The binder covers a surface with two main parts: a C-terminal helix, where tryptophan and leucine lie beside exposed lysines, and a neighboring patch formed by the N-terminal loop and several strands. This surface belongs to a HypC/HybG/HupF family hydrogenase formation chaperone.

Target sequence: MCLAIPGKIINIIGGKATVEYSGESRTAKIVTGHYKIGDYVIVQAGLVIEKVPQKQVRLWKNFLKSTAL

The binder is a nanobody with this starting sequence: EVQLVESGGGLVQAGGSLRLFCAASGFPDGFFIWAWLRQAPGKRREWVADILDESDIDYADSVKDRFTISRDNAKNTVSLQMNSLKPEDTAIYFCARLDMEFTARGSRVVRATIYWGQGTQVTVSS

Backbone model:
Amino acid sequence: MCLAIPGKIINIIGGKATVEYSGESRTAKIVTGHYKIGDYVIVQAGLVIEKVPQKQVRLWKNFLKSTAL
Amino acid sequence: EVQLVESGGGLVQAGGSLRLFCAASGFPDGFFIWAWLRQAPGKRREWVADILDESDIDYADSVKDRFTISRDNAKNTVSLQMNSLKPEDTAIYFCARLDMEFTARGSRVVRATIYWGQGTQVTVSS
Repeated sequence: MCLAIPGKIINIIGGKATVEYSGESRTAKIVTGHYKIGDYVIVQAGLVIEKVPQKQVRLWKNFLKSTAL
Repeated sequence: EVQLVESGGGLVQAGGSLRLFCAASGFPDGFFIWAWLRQAPGKRREWVADILDESDIDYADSVKDRFTISRDNAKNTVSLQMNSLKPEDTAIYFCARLDMEFTARGSRVVRATIYWGQGTQVTVSS
């Protein structure tokens, strides 16, 4: 129960984000922080908790390029 | 059991086009990046392209502007449109998928796993 699947913000209206997962969407409340459409986020208990760290995603994309050997 | 299956390879004359497909089955819902890699005879496997979504796509310099990667989340597939093919594009093309697992707290990557297909042959004759 400690793992999370990020979802993509596809809309923000009135402090609520619509977050898309594998062909279905759920709403989540934005209480703190700044978010925009296209951000990948972790949602817990109906709240947007934080953004996926793009630095880590970039690191793993670079790892893909290096595994070409 | 997870599986990646490539299709669409074949023999084509230089200047021609092919479209490769890769279908995933058995994967749980997740956060992942699709990639295409290729291995030419006598060479190391090289990265060709990757895609997270339509606004996050990268290409190798050697294929830029000739190849287009795209994904279909509803069908759980990735494709590679290859135009203006050259003899040096001859290779076995592999579909790959980098699945990342995050903690529920702190959104940290706790595991990254790369899954590979068995490959599809593309041969470009001069």

Numbering runs sequentially along each chain and follows no antibody scheme. Every structure and every effect on binding described here is computed by a predictive model, and none is measured. Each trial is compared with the parent sequence, the best design up to that point.

## Trial 1: Position 52

The substitution Leu52→Tyr changes a CDR2 residue that rests against target Tyr40. Predicted binding is greatly reduced. The variant cannot be placed reliably on the target, so we can only infer that the larger ring does not fit.

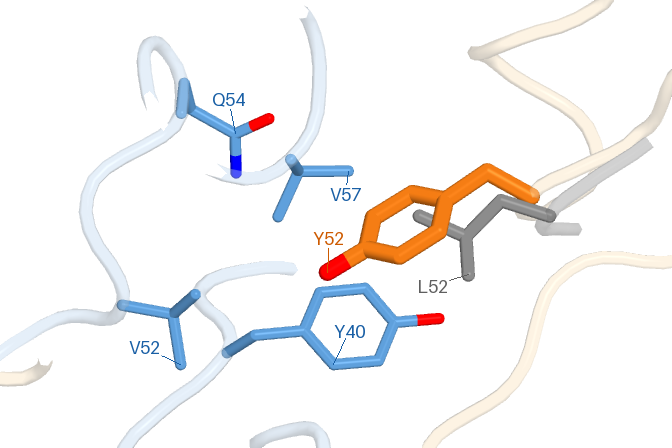
Leu52→Tyr, with the old side chain in gray, the new one in orange, and target Tyr40, Val52, Gln54 and Val57 in blue. The close-ups each come from a single predicted structure, whose polar contacts are dashed; the description keeps to bonds found in a majority of the models.

## Trial 2: Positions 29, 31, 56 and 58

Asp29→Asn, Phe31→Pro, Asp56→Arg and Asp58→Tyr come together. Binder Asp29 grazes target Ile5 and Ser22, Phe31 lies against target Pro6, Tyr40 and Val57, and Asp56 and Asp58 form salt bridges with target Lys61. Predicted affinity decreases sharply, and no reliable complex emerges. Losing the Phe31 ring and putting positive charge near the lysine are both plausible causes.

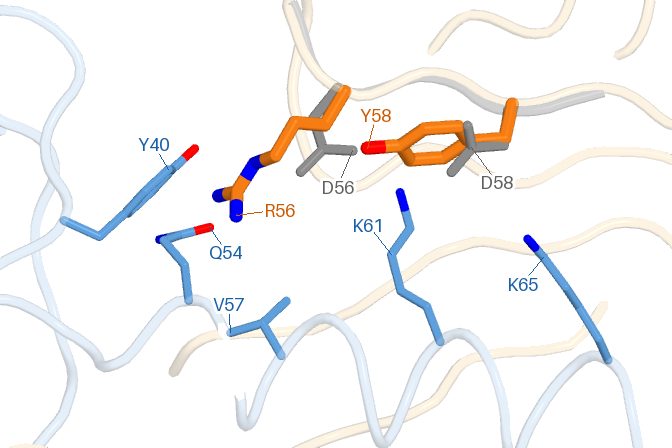
Asp58→Tyr and Asp56→Arg near target Lys61 and Lys65, with the variant overlaid on the parent's pose.

## Trial 3: Position 108

Arg108→Gly removes a CDR3 side chain that only brushes target Gln56. Predicted binding is essentially unchanged, and the parent sequence stays. Glycine makes the same marginal contact, suggesting that the arginine contributes little.

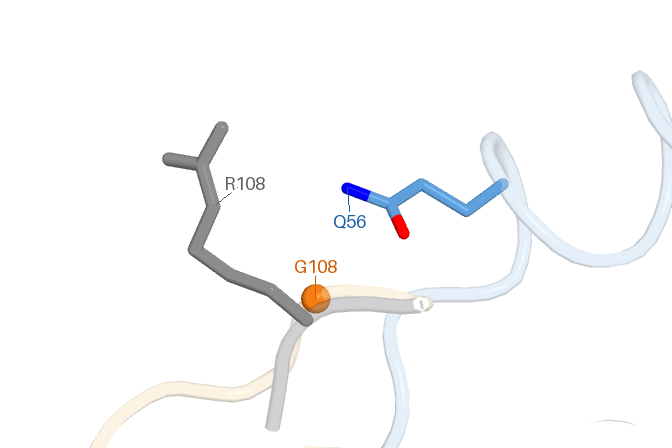
Arg108→Gly beside target Gln56.

## Trial 4: Positions 29, 31, 58 and 102

This trial combines Asp29→Leu, Phe31→Leu, Asp58→Ala and Phe102→Arg. Besides positions met in trial 2, it alters binder Phe102, which contacts target Pro6 and Val52 and shares a backbone hydrogen bond with target Ala4. The variant is a poorer predicted binder, with an uncertain pose. A charge probably suits that nonpolar patch badly, but no single substitution can be blamed.

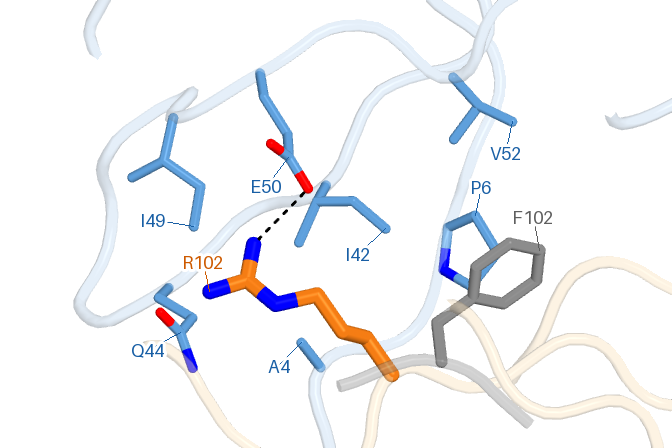
Phe102→Arg among target Ala4, Pro6, Ile42 and Val52.

## Trial 5: Position 109

Val109→Thr puts a hydroxyl on a CDR3 residue that leans on target Trp60. The substitution is predicted to be harmless, though it is not kept. Threonine makes no lasting target contact, so the valine's contact seems dispensable.

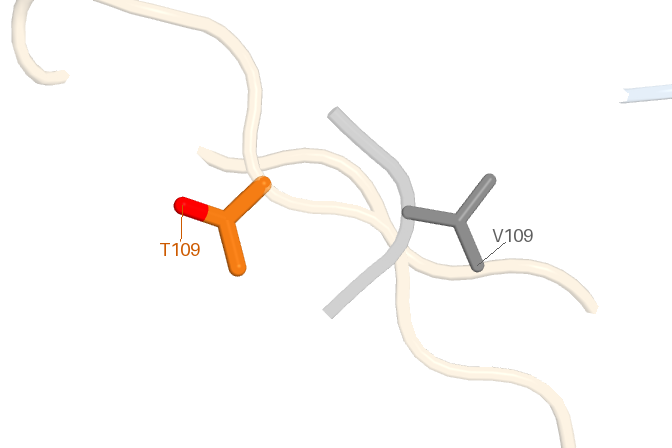
Val109→Thr, with the parent overlaid on the new pose and no target residue near enough to draw.

## Trial 6: Position 100

Met100→Leu changes another CDR3 neighbor of target Trp60. Predicted binding is improved, and Leu100 enters the parent sequence. Leucine keeps the tryptophan contact, while binder Arg45 reaches target Leu69 and binder Ile114 eases off target Thr67. The branched, less flexible side chain may settle against the ring more readily.

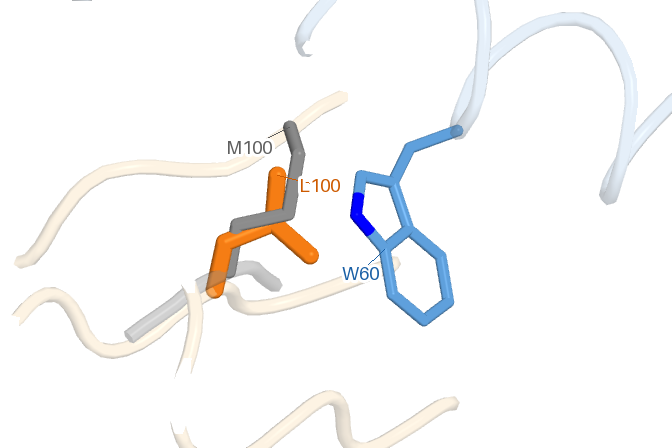
Met100→Leu beside target Trp60.

## Trial 7: Positions 30, 51, 100 and 102

Here the substitutions are Gly30→Asn, Ile51→Ala, Leu100→Tyr and Phe102→Tyr. The first two positions hardly reach the target, whereas Leu100 meets target Trp60 and Phe102 meets target Pro6 and Val52. Predicted binding is much weaker, with no dependable pose. The tyrosines may bring too much bulk or polarity, although the other changes could distort the loops.

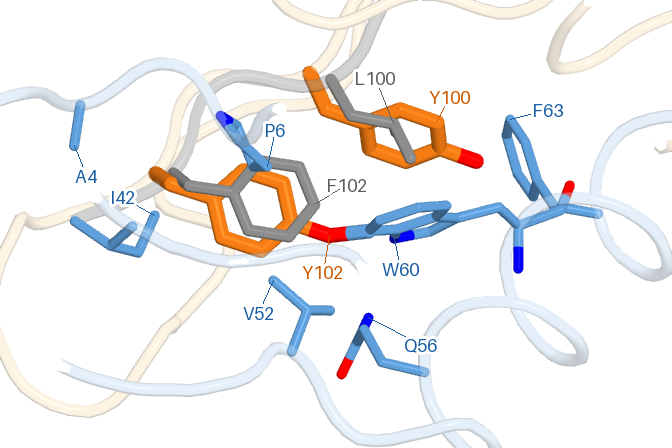
Phe102→Tyr and Leu100→Tyr with target Pro6, Val52 and Trp60.

## Trial 8: Position 107

Ser107→Ala removes a CDR3 hydroxyl that hydrogen-bonds to target Glu50; the serine's backbone also bonds to target Glu50 and Gln56. Predicted affinity increases, and Ala107 is carried forward. Alanine keeps the backbone bond to Gln56 and sits against target Val52. The hydroxyl's bond may not have repaid the cost of shedding water.

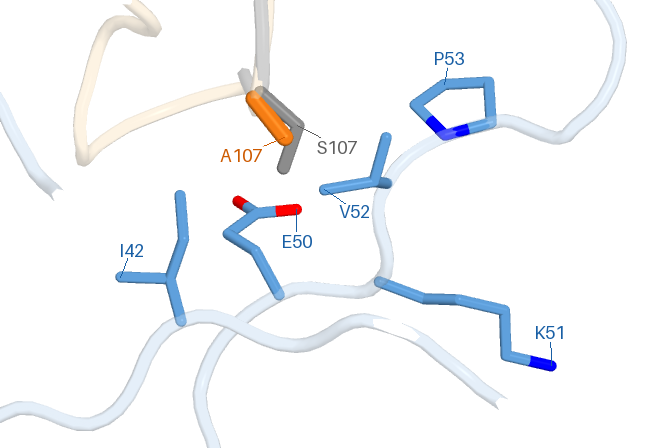
Ser107→Ala near target Glu50, Lys51 and Val52.

## Trial 9: Position 100

Leu100→Phe places an aromatic ring where leucine meets target Trp60. The result is a far poorer predicted binder. Phenylalanine touches target Val57 as well as Trp60, but binder Val109 loses that tryptophan, and binder Asp56 loses its packing and backbone bond with target Lys61. The added bulk probably displaces its neighbors.

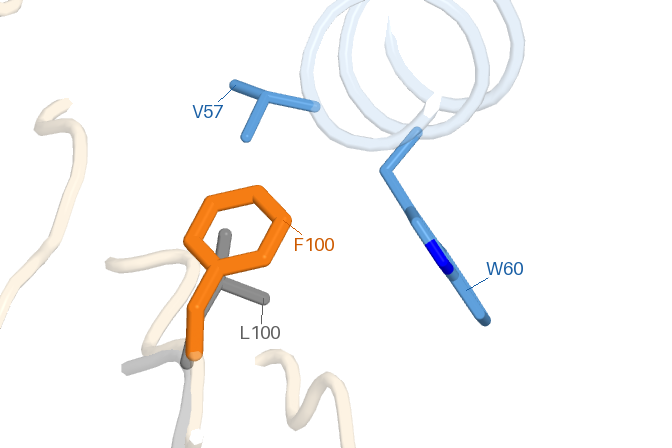
Leu100→Phe with target Val57 and Trp60.

## Trial 10: Position 50

Asp50→Trp replaces a CDR2 carboxylate paired with target Lys61. Predicted binding is reduced. Tryptophan lies along target Lys61 and Lys65, but the original salt bridge is gone, as is the one from binder Asp58 to Lys61, and binder Asp56 loses contacts there too. Packing seems a poor exchange for charge pairing here.

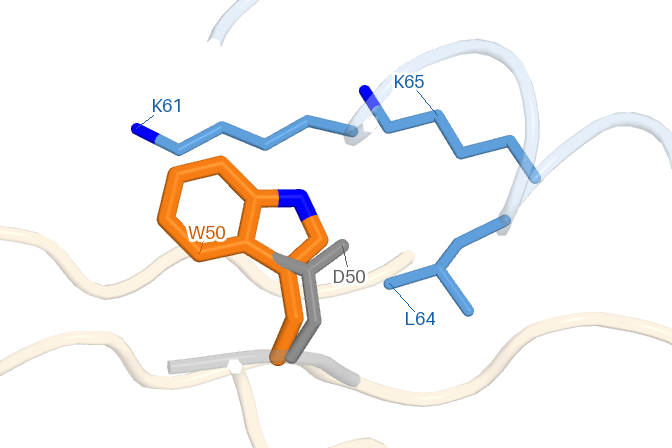
Asp50→Trp near target Lys61, Leu64 and Lys65.

## Trial 11: Positions 34, 108, 110 and 114

Trp34→Tyr, Arg108→Thr, Val110→Thr and Ile114→Leu are made together. Of the old residues, only Val110 has a firm contact, with target Met1. Predicted binding is about the same, and the set is not retained. None of the new side chains does more than graze the target, consistent with peripheral roles, although binder Leu52 now reaches target Val57.

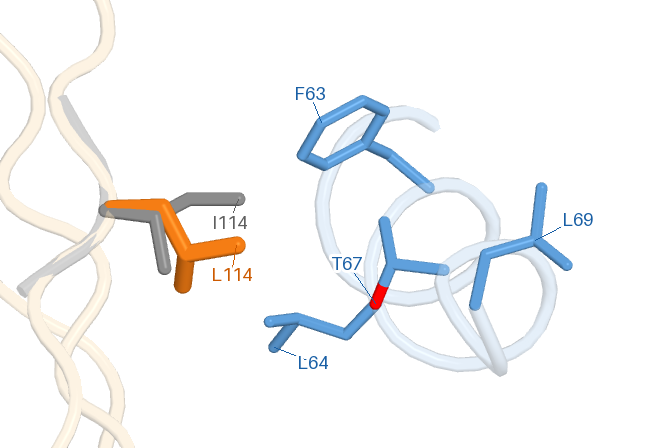
Ile114→Leu near target Phe63, Leu64, Thr67 and Leu69.

## Trial 12: Position 29

Asp29→Phe enlarges a CDR1 residue that skims target Ile5 and Ser22. Predicted affinity holds steady, so the parent sequence stands. The ring settles on target Ile5 and Tyr21, and new polar contacts form elsewhere, but binder Phe31 loses target Val57. The gains and the loss may cancel.

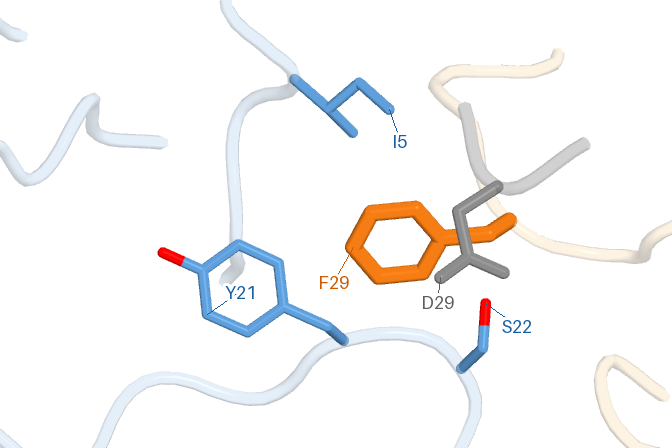
Asp29→Phe with target Ile5, Tyr21 and Ser22.

## Trial 13: Position 112

Ala112→Leu extends a CDR3 methyl group that touches target Trp60. The substitution is predicted to be very harmful. Leucine still touches the tryptophan, and binder Phe31 loses target Val57. These contacts do not explain so large an effect, though crowding is possible.

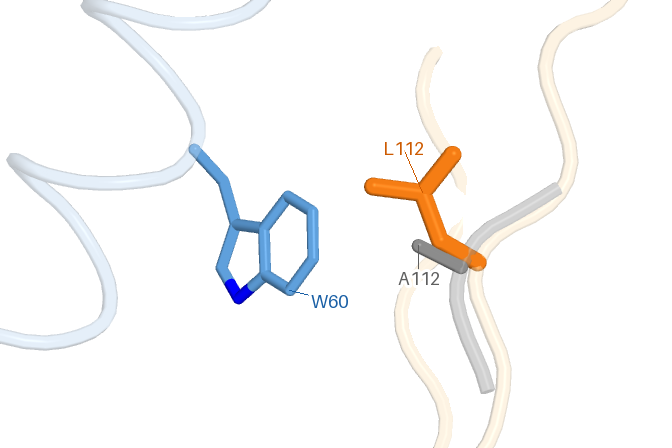
Ala112→Leu beside target Trp60.

## Trial 14: Position 29

Asp29→Glu lengthens the acidic side chain near target Ile5 and Ser22. Predicted binding is effectively unchanged, and aspartate stays. Glutamate contacts target Ile5 and Tyr21 and forms a salt bridge with target Arg26, which may be too exposed to water to add much.

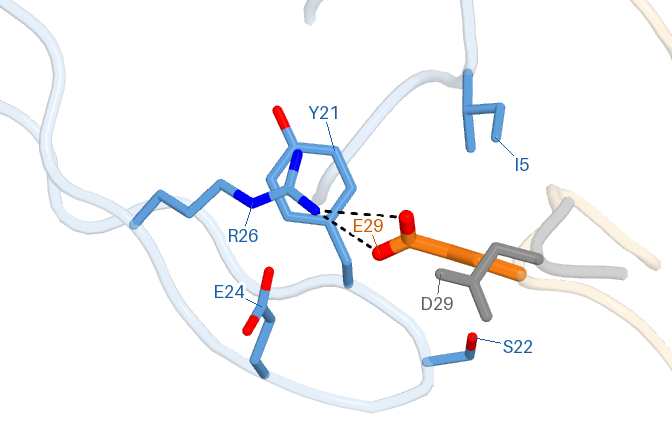
Asp29→Glu with target Ile5, Tyr21 and Arg26.

## Trial 15: Position 33

Ile33→Trp alters a CDR1 residue seated against target Lys61 and Leu64. Predicted affinity decreases greatly. Tryptophan contacts target Val57 and Lys61 but not Leu64, and binder Asp56 loses its packing and backbone bond with that lysine. As in trial 9, a large ring appears to disturb the fit along the helix.

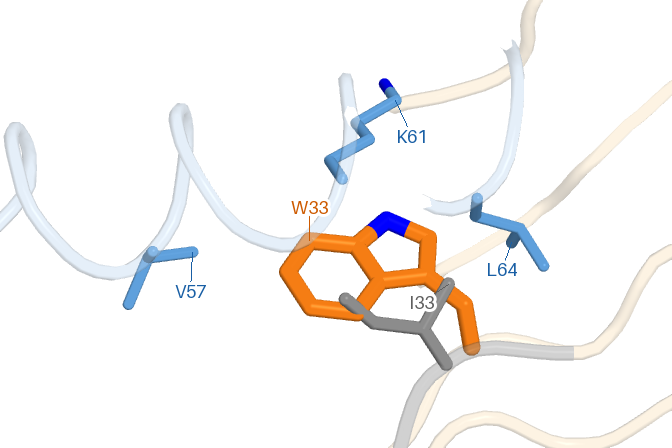
Ile33→Trp among target Val57, Lys61 and Leu64.

## Trial 16: Position 107

Ala107→Asn replaces the residue that touches target Val52 and bonds through its backbone to target Gln56. Predicted binding is weaker. Asparagine instead meets target Ile42 and Glu50 and bonds to the backbone of target Lys51, while binder Gly106 loses its bond to Glu50. Together with trial 8, this suggests a preference for a small, nonpolar side chain.

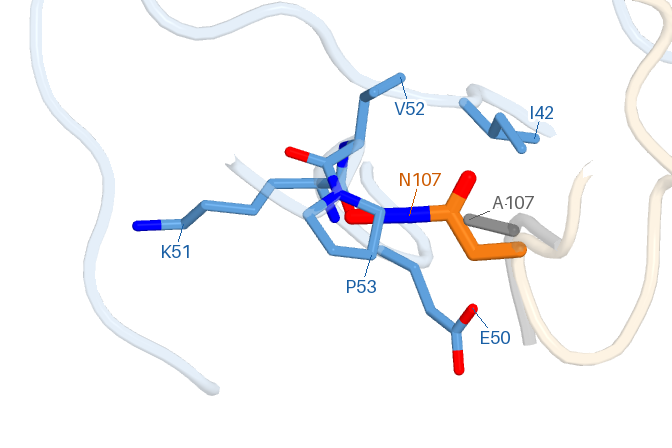
Ala107→Asn near target Ile42, Glu50, Lys51 and Val52.

## Trial 17: Positions 29, 101, 105 and 108

Asp29→Tyr, Glu101→Ile, Arg105→Lys and Arg108→Leu change residues in light contact with target Ile5, Leu3, Glu50 and Gln56, respectively. The variant is a better predicted binder, and all four join the parent sequence. Tyr29 lies on target Ile5 and Tyr21, and Ile101 on target Leu3, while Lys105 and Leu108 remain marginal. Added nonpolar contact with the target's N-terminal loop may explain the gain, but no substitution is isolated, and a similar ring at position 29 was neutral alone.

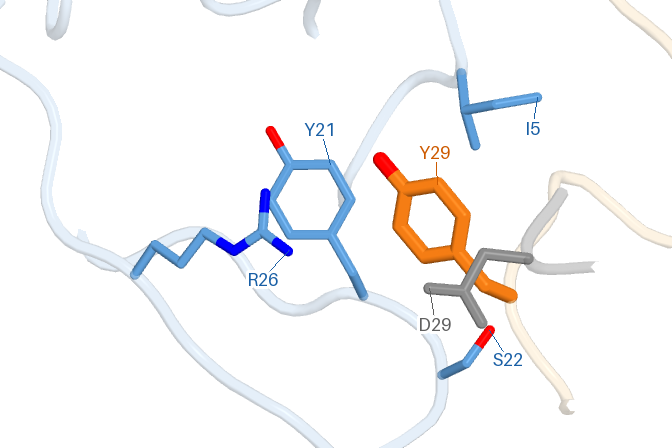
Asp29→Tyr with target Ile5, Tyr21, Ser22 and Arg26.

## Trial 18: Positions 28, 29, 106 and 107

This variant carries Pro28→Glu, Tyr29→Leu, Gly106→Leu and Ala107→Ser. The backbones of Pro28 and Gly106 bond to target Ser22 and Glu50, respectively, Tyr29 covers target Ile5 and Tyr21, and Ala107 now makes only glancing contacts. Predicted affinity decreases. Leu106 keeps its bond, but Glu28 does not, and Leu29 trades target Ile5 for Glu24. These losses or the return of serine could be responsible.

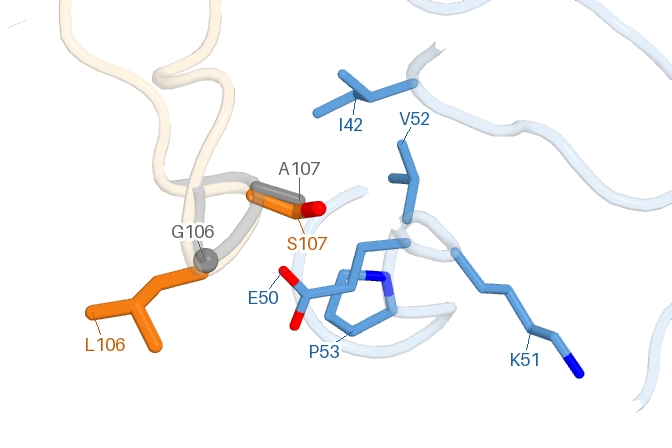
Ala107→Ser and Gly106→Leu near target Glu50, Lys51 and Val52.

## Trial 19: Position 104

Ala104→Pro changes a CDR3 residue that touches target Cys2 and Gln44 and pairs with the Cys2 backbone. Predicted binding is about unchanged, and alanine stays. Proline, which has no amide hydrogen, loses the backbone bond but lies against target Cys2, Leu3 and Ala4, which may compensate.

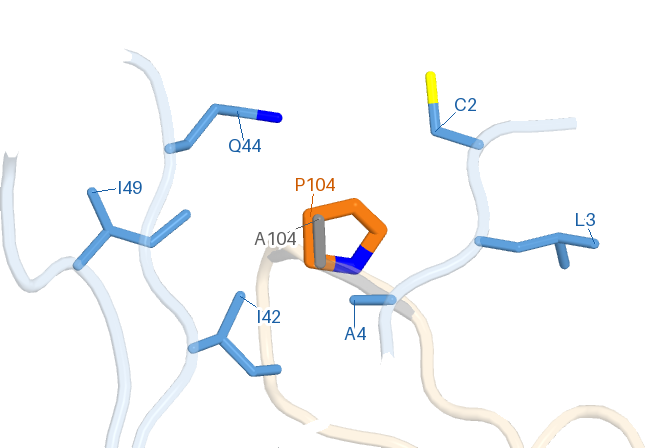
Ala104→Pro with target Cys2, Leu3, Ala4 and Gln44.

## What the target wants

The best design is the variant from trial 17, whose predicted binding is much stronger than that of the start. It carries Asp29→Tyr, Met100→Leu, Glu101→Ile, Arg105→Lys, Ser107→Ala and Arg108→Leu.

Final sequence: EVQLVESGGGLVQAGGSLRLFCAASGFPYGFFIWAWLRQAPGKRREWVADILDESDIDYADSVKDRFTISRDNAKNTVSLQMNSLKPEDTAIYFCARLDLIFTAKGALVVRATIYWGQGTQVTVSS

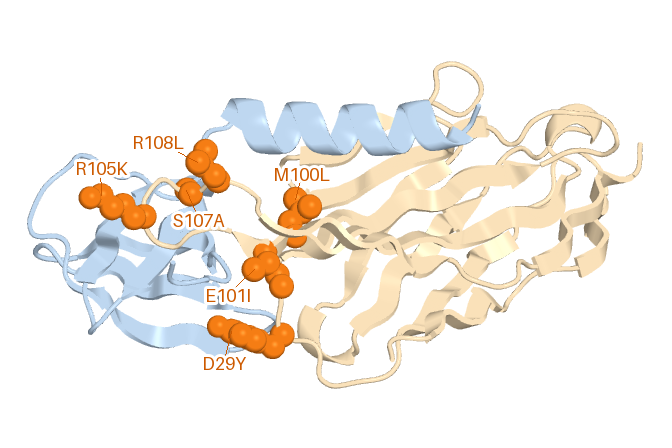
The final complex, with the target in pale blue, the binder in pale orange, and side chains that differ from the start as orange spheres.

Along the helix, the predictions favor aliphatic side chains of closely matched size: binder Leu98, Leu100 and Ala112 against target Trp60, and binder Ile33 against target Lys61 and Leu64. They also favor acidic residues at binder positions 50, 56 and 58, facing target Lys61 and Lys65.

On the neighboring patch, binder Phe31, Leu52 and Phe102 cover the surface around target Pro6 and Tyr40, while the CDR3 backbone pairs with the target's N-terminal loop. Alanine is the preferred residue of those tried at binder position 107, and Tyr29 and Ile101 are supported only as part of a group. Binder positions 29, 104, 108 and 109 tolerate change.

The predictions argue against bulkier side chains at binder positions 33, 52, 100 and 112, polar ones at 107, and removal of the CDR2 negative charges. A new contact is not enough to raise predicted affinity, especially when it disturbs existing ones.